User: The target is a bacterial transcriptional regulator of the ArsR family.

Target sequence: MDAAEAIAEKADIAADFMSGLANVHRLRILCELAQGERSVTAIIEATGIAQTSVSQHLAKLKKEGIVDFRREHRTLHYFIADPAVVDIMAILYTKFCKA

Starting nanobody, numbered sequentially along the chain: QVQLVESGGGSVQAGGSLRLSCAASGSTSSLKMMAWFRQAPGKGREGVAVISLGIIYADAVKGRFTISQDNAKNTLYLQMNSLKPEDTAMYYCAADNNYAIFKFLEGNDGLAYWGQGTQVTVSS

Folding the sequences together gives this model.
Amino acid sequence: MDAAEAIAEKADIAADFMSGLANVHRLRILCELAQGERSVTAIIEATGIAQTSVSQHLAKLKKEGIVDFRREHRTLHYFIADPAVVDIMAILYTKFCKA
Amino acid sequence: QVQLVESGGGSVQAGGSLRLSCAASGSTSSLKMMAWFRQAPGKGREGVAVISLGIIYADAVKGRFTISQDNAKNTLYLQMNSLKPEDTAMYYCAADNNYAIFKFLEGNDGLAYWGQGTQVTVSS
């Protein structure tokens, strides 16, 4: 099976995955996490996005397997958990942010 | 804890080749990212090559350098072909428990684990 046939068979799944990334606030959160793990407070401070919106986006990203967290004492440290998302963020950096 | 030890550096004439190795030991199964960085005299540290889901190279080394990994030995390699004097630098192996890809792209030295470096000198 060639690549075009393989992707066409998974088009619905791929479109849902891309939809999970296609949001300005979620992309800004992912930009922070592309630098290393972050607490919710650190994400709020870096992005300026309202706490409830950050929490809702993180919950969505976690449900989709894009992010996860580890617990350190009473703090949750979020990180990107999907290697494909890491590569996508690198592509976006190169395309839009490269100096 | 992870320890990284580089080897394979040395002096070579322009056009030559070198192969760098980085042996990782300790809690290596937790690593999400491994990379080569370099720092030339008087310049900032820069990312050279990184393995994540795919492989990313600095523009200056594309087509000449190849990063690879032998998971059975927990060893990261950098095959450097067609070397140029501007490749002269201290080369560092680095790794992180997170996909901190922007730190690689920015040349940031804030990754969790670093080797001591191995010198590569390319003479004209």
């Amino acid at each position: 099976m060639d690549a075009a046939e393989a992707i066409a068979e998974k088009a619905d799944i791929a479109a849902d995955f891309m939809s999970g990334l296609a949001n300005v606030h979620r992309l800004r959160i992912l930009c922070e996490l592309a630098q290393g793990e972050r607490s919710v407070t650190a994400i709020i401070e870096a992005t300026g996005i309202a706490q409830t919106s950050v929490s809702q986006h993180l919950a969505k990203l976690k449900k989709e397997g894009i992010v996860d967290f580890r617990r350190e004492h009473r703090t949750l440290h979020y990180f990107i958990a999907d290697p494909a998302v890491v590569d996508i963020m690198a592509i976006l950096y190169t395309k839009f942010c490269k100096a | 804890q992870v320890q990284l030890v580089e080897s394979g550096g040395g002096s070579v004439q322009a056009g030559g080749s070198l192969r760098l190795s980085c042996a990782a030991s300790g809690s290596t199964s937790s690593l999400k990212m491994m990379a080569w960085f370099r720092q030339a005299p008087g310049k900032g540290r820069e990312g050279v090559a990184v393995i994540s889901l795919g492989i990313i190279y600095a523009d200056a080394v594309k087509g000449r350098f190849t990063i690879s990994q032998d998971n059975a030995k927990n060893t990261l390699y950098l095959q450097m072909n067609s070397l140029k004097p501007e490749d002269t630098a201290m080369y560092y192996c680095a790794a992180d428990n997170n996909y901190a890809i922007f730190k690689f792209l920015e040349g940031n030295d804030g990754l969790a684990y670093w080797g001591q470096g191995t010198q590569v000198t390319v003479s004209s």

Advisor: All structures and effects described here come from computational prediction, and real binding may differ.

User: In the nanobody's CDR3, F102 rests against target C31, A34, Q35, M89 and Y93, with a backbone hydrogen bond to A34. What does F102W do?

Advisor: It is predicted to impair binding, so the starting design remains the incumbent, the best so far. No reliable bound arrangement emerges. Phenylalanine is already closely surrounded, and the larger indole probably does not fit.

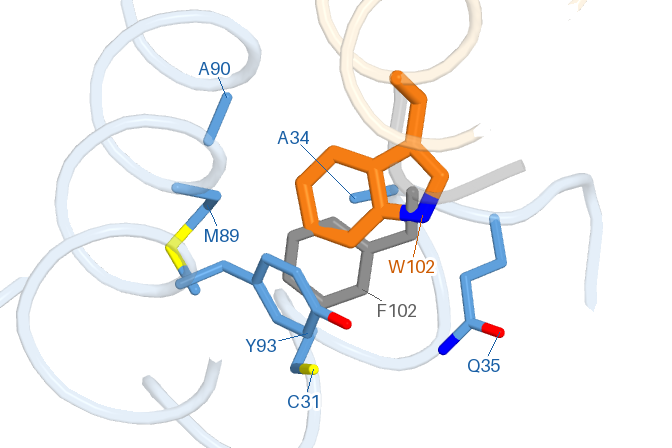
F102W beside target C31, A34, Q35, M89 and Y93, with the old side chain gray, the new one orange and target residues blue. Each close-up shows one of several predicted models, with close polar atoms joined by dashes; the text goes by what most predictions agree on, which may be fewer bonds.

User: Y99, also in CDR3, lies against target V86. How does Y99R fare?

Advisor: Predicted binding is weaker, and the mutation is dropped. The model cannot place this variant with confidence. A flexible, charged arginine may be a poor neighbor for the nonpolar valine.

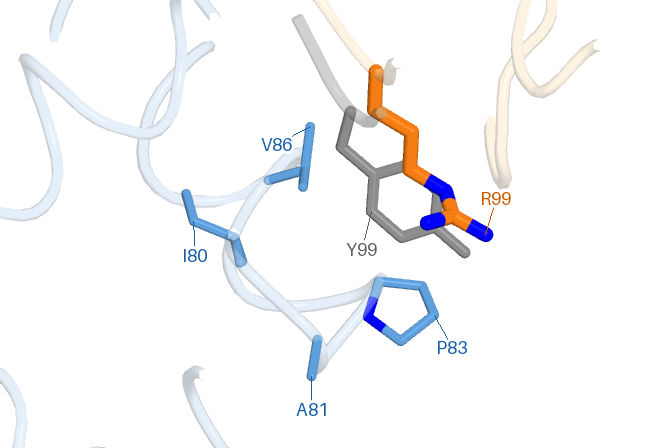
Y99R with target I80, A81, P83 and V86.

User: CDR3 residue L105 covers target A90 and Y93. What about L105Y?

Advisor: That is computed to be unfavorable, so leucine stays. The complex is too uncertain to read contacts from, but a long, rigid ring may sit less well on this helix surface than a compact leucine.

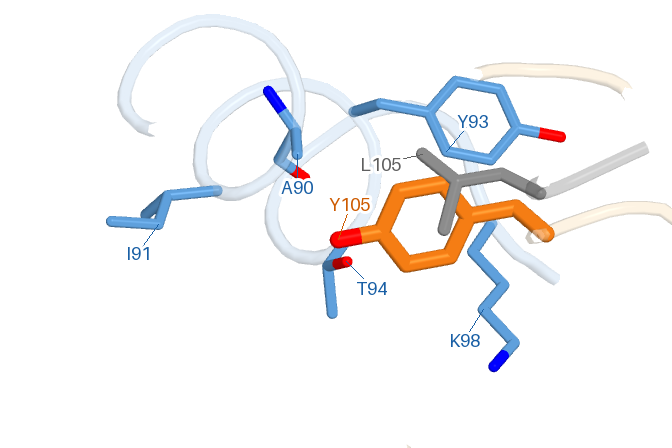
L105Y near target A90, Y93 and T94.

User: In CDR2, G54 only grazes target D87. What happens with G54S?

Advisor: G54S is predicted to improve binding and becomes part of the incumbent. S54 hydrogen-bonds to target D87 through both its backbone and its side chain. A hydroxyl is a natural partner for a carboxylate and adds little bulk, which likely explains the gain.

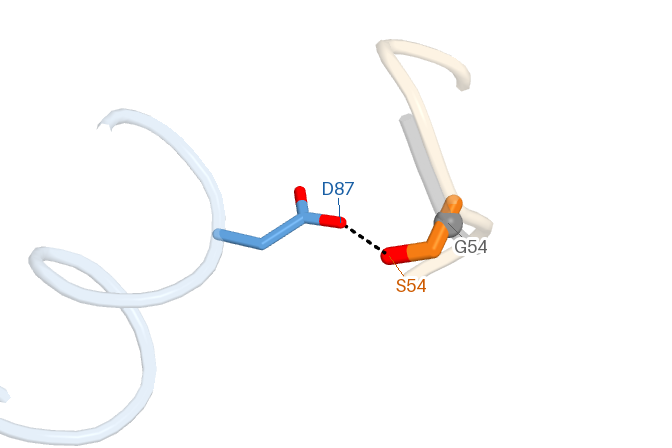
G54S beside target D87.

User: I101 in CDR3 touches target V86 and shares a backbone hydrogen bond with target A34. What is the effect of I101F?

Advisor: Predicted binding is stronger, and the incumbent now carries G54S/I101F. The backbone bond persists, while the ring reaches target A34, I80, V86 and M89, apparently filling a hydrophobic hollow that isoleucine only borders.

CDR2 adjusts too. Binder L53 gains target A81 and V86 but leaves A84, and target D87 loses its hydrogen bonds to binder S52 and the S54 backbone. The added packing seems to outweigh those losses.

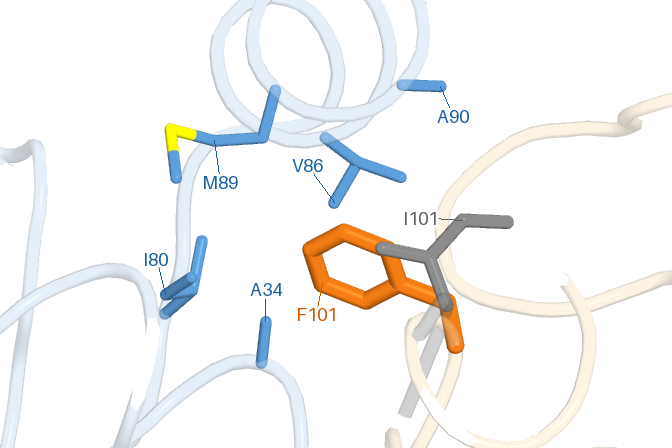
I101F among target A34, I80, V86 and M89.

User: With F101 nestled among target A34, I80, V86 and M89, how does F101L compare?

Advisor: Predicted binding is much weaker, so phenylalanine is kept. The variant has no dependable docked position. Both leucine and isoleucine trail phenylalanine here, suggesting that the hollow needs the size and flat shape of a ring as well as hydrophobicity.

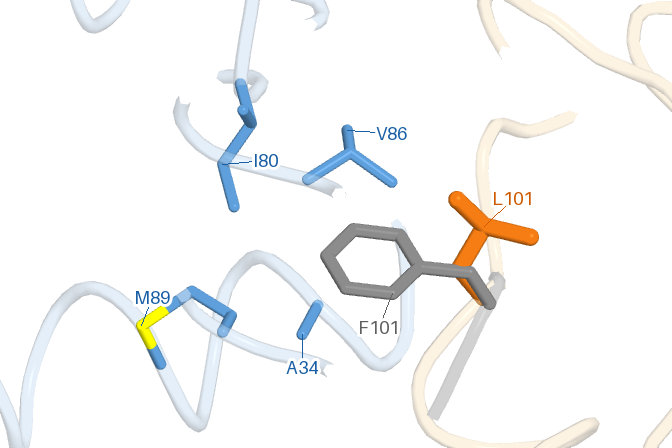
F101L laid onto the incumbent's pose, with target A34, I80, V86 and M89.

User: CDR3's K103 starts out hydrogen-bonded to the backbone of target Q35, but in the incumbent it just brushes A34 and Q35. And K103T?

Advisor: It is predicted to be very harmful and is discarded. No trustworthy complex results, and lysine's light contacts do not account for so large an effect. One possibility is that threonine, branched close to the backbone, disturbs the loop that presents binder F101 and F102.

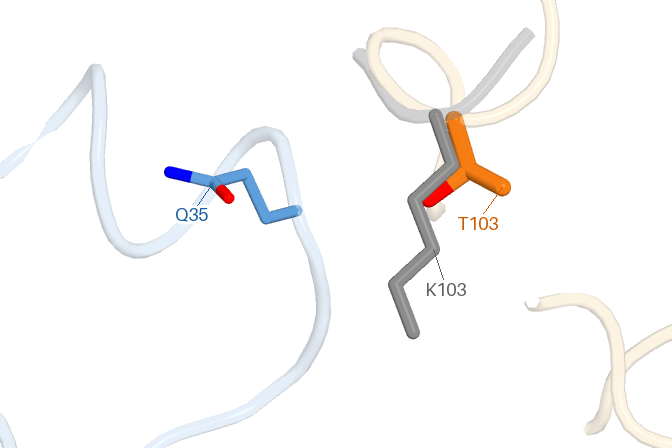
K103T next to target Q35.

User: Binder S54 still has its side-chain hydrogen bond to target D87. What does S54N give?

Advisor: This mutation is computed to be strongly unfavorable, and serine stays. The model settles on no convincing binding mode. Asparagine can also donate hydrogen bonds, but its amide may be too bulky or reach too far this close to the target helix.

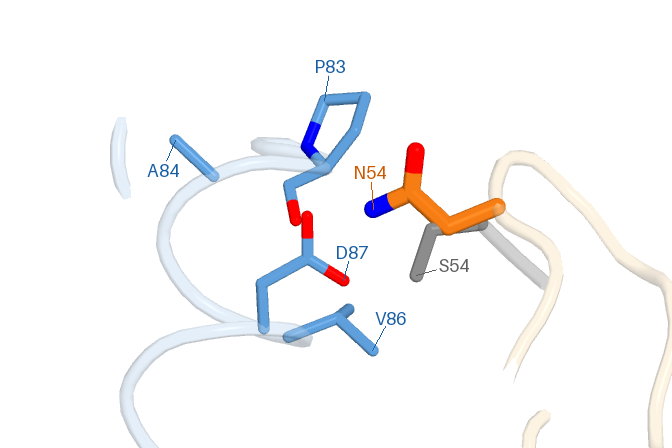
S54N laid onto the incumbent's pose, near target P83, A84, V86 and D87.

User: What if the same serine, the partner of target D87, is changed by S54L?

Advisor: S54L is predicted to impair binding severely and is not kept. Its placement is likewise uncertain. Leucine cannot hydrogen-bond through its side chain and would put a greasy group beside a charge. Taken with glycine and asparagine, this suggests that the position needs something small, preferably a donor.

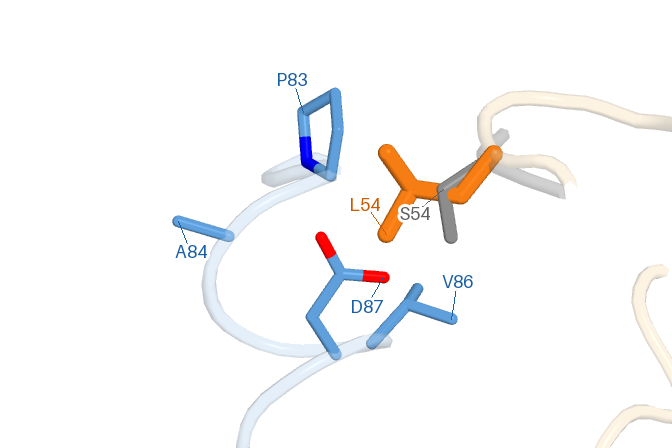
S54L laid onto the incumbent's pose, near target P83, A84, V86 and D87.

User: By now binder Y99 makes only glancing contact with target L33, A34, G36 and I80. How does Y99D do?

Advisor: It is predicted to be helpful, making G54S/Y99D/I101F the incumbent. D99 merely skims target L33, A34, Q35 and G36, while binder S54 gains contact with target V86. The aspartate's own contacts do not explain the benefit, which could come indirectly from the way the loops settle.

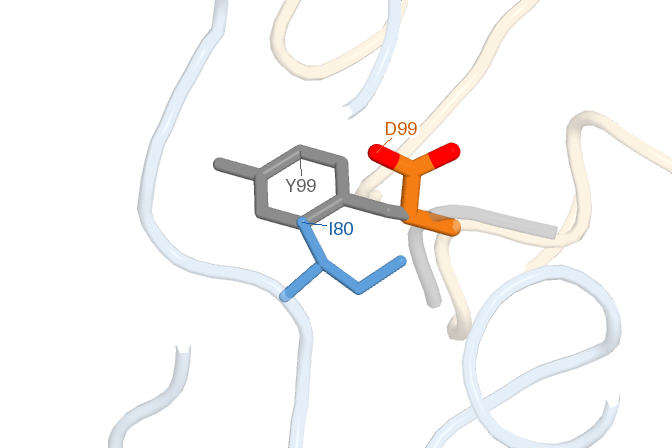
Y99D with target I80.

User: L53 in CDR2 sits against target A81, D82, P83 and V86. What comes of L53I?

Advisor: Predicted binding is about the same, and the incumbent keeps leucine. Isoleucine meets the same target residues, while binder S54 picks up target P83 and binder I56 picks up A90. The patch seems to accept either shape of medium-sized hydrophobic side chain, and the added contacts bring no clear advantage.

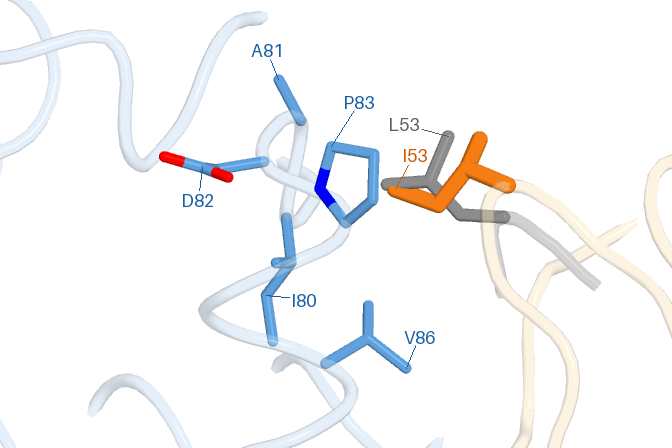
L53I against target A81, D82, P83 and V86.

User: Binder D99 lightly touches target L33, A34, Q35 and G36. What about D99T?

Advisor: The change is computed to be unfavorable, so aspartate is retained. Threonine also makes only faint contact, with target L33, A34 and G36, and binder L53 loses its packing on target D82. Aspartate may support the loop's shape better than threonine or tyrosine does, though the contacts leave the reason open.

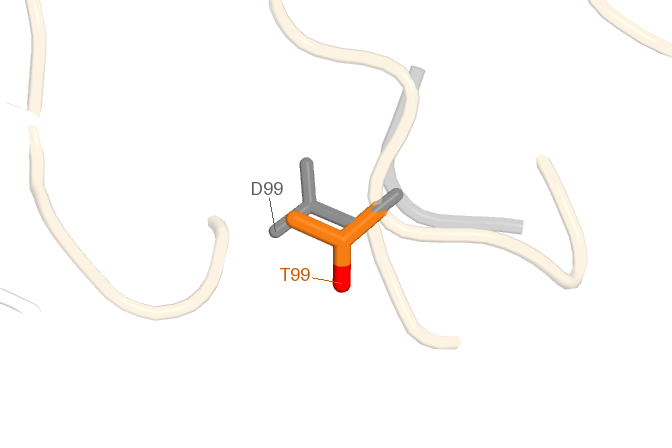
D99T, with no target residue close enough to be drawn.

User: Binder L105 still lies on target A90 and Y93. How does L105W turn out?

Advisor: Predicted binding is far weaker, and the incumbent stands. Tryptophan reaches both residues, and binder I56 gains target A90. However, binder N98 comes away from target G36, and binder E106 from target Y93. The bulky ring probably displaces neighboring parts of CDR3, so keeping the local contacts is not enough.

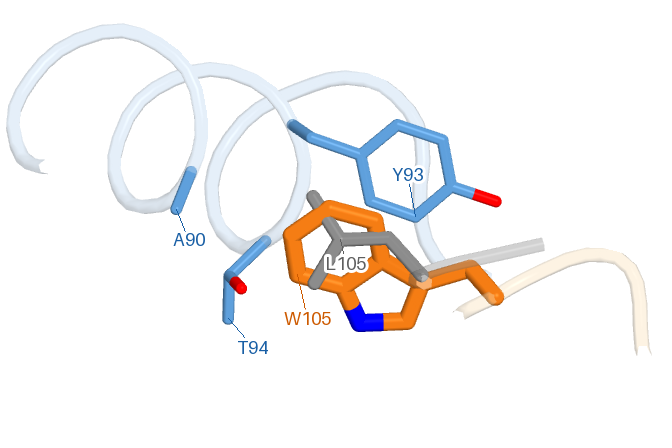
L105W over target A90, Y93 and T94.

User: Returning to binder L53, on target A81, D82, P83 and V86, what does L53E do?

Advisor: It is predicted to be highly harmful and is set aside. The model finds no credible docking. Glutamate would bring a negative charge onto a mostly nonpolar patch, close to target D82 and D87. Lost packing and repulsion could both explain why it differs so much from isoleucine.

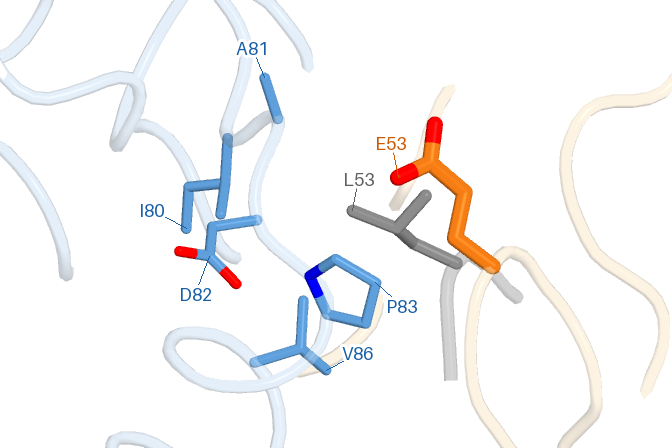
L53E laid onto the incumbent's pose, with target A81, D82, P83 and V86.

User: How does L105Y behave in the current incumbent, where the leucine contacts target A90 and Y93?

Advisor: As in the starting design, it is predicted to impair binding, and leucine remains. This time the contacts can be read: tyrosine keeps target Y93 but loses A90, and binder E106 leaves Y93. Binder I56 gains target A90 and binder K103 gains Q35, apparently without compensating. Both aromatics tried here seem too large to share target Y93 with binder E106.

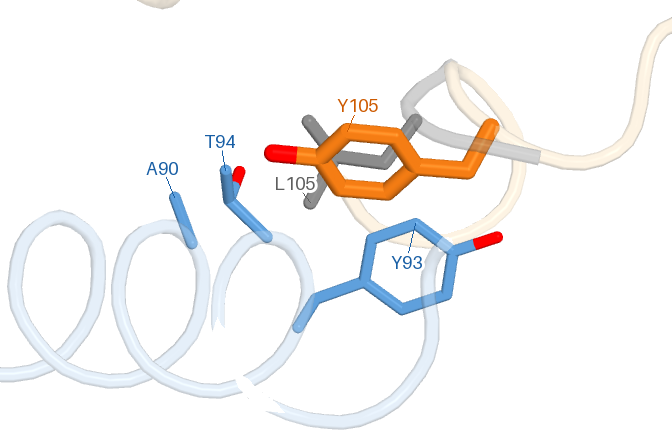
L105Y beside target A90, Y93 and T94.

User: N98 in CDR3 rests on target G36. What happens with N98H?

Advisor: N98H is predicted to be harmless but brings no gain, so asparagine stays. Histidine contacts target E37 instead of G36. Trading one loop contact for its neighbor appears to matter little.

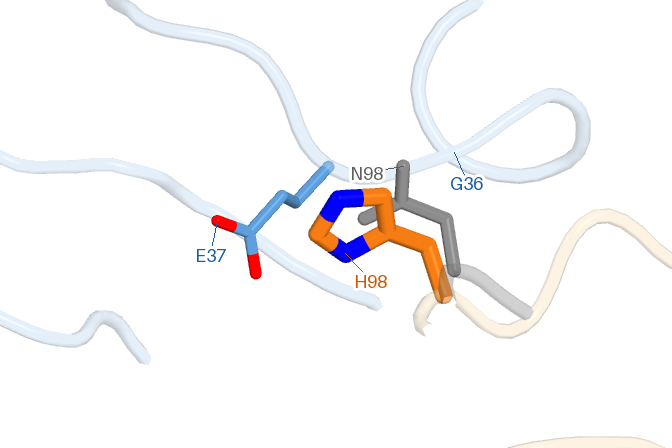
N98H near target G36 and E37.

User: Which design is best overall?

Advisor: The one carrying G54S/Y99D/I101F. Its predicted binding is much stronger than that of the starting nanobody, and its interface is modelled with confidence.

Final sequence: QVQLVESGGGSVQAGGSLRLSCAASGSTSSLKMMAWFRQAPGKGREGVAVISLSIIYADAVKGRFTISQDNAKNTLYLQMNSLKPEDTAMYYCAADNNDAFFKFLEGNDGLAYWGQGTQVTVSS

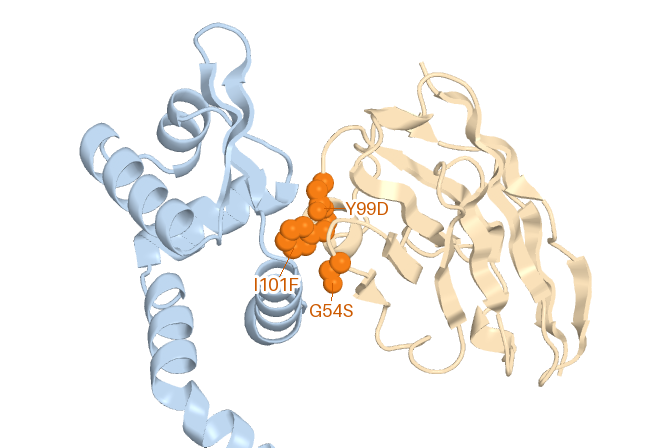
The whole final complex, with the target pale blue, the binder pale orange and the side chains that differ from the start as orange spheres.

User: What does this target want from a binder?

Advisor: The predictions favor adjacent phenylalanines in CDR3, each with a backbone hydrogen bond to target A34. Binder F101 fills the hollow formed by target A34, I80, V86 and M89, while F102 lies against C31, A34, Q35, M89 and Y93. Aliphatic residues at 101 and tryptophan at 102 are disfavored. Binder position 105 prefers leucine to large aromatics over target A90 and Y93.

In CDR2, they favor leucine or isoleucine at 53, against target A81, D82, P83 and V86, and disfavor glutamate there. Position 54 is best as serine, a small donor for target D87, with bulkier side chains to be avoided.

At the binder's periphery, position 98 accepts asparagine or histidine. Aspartate at 99 and lysine at 103 are both preferred to threonine despite hardly touching the target, so light contact does not mean that a position is free to change.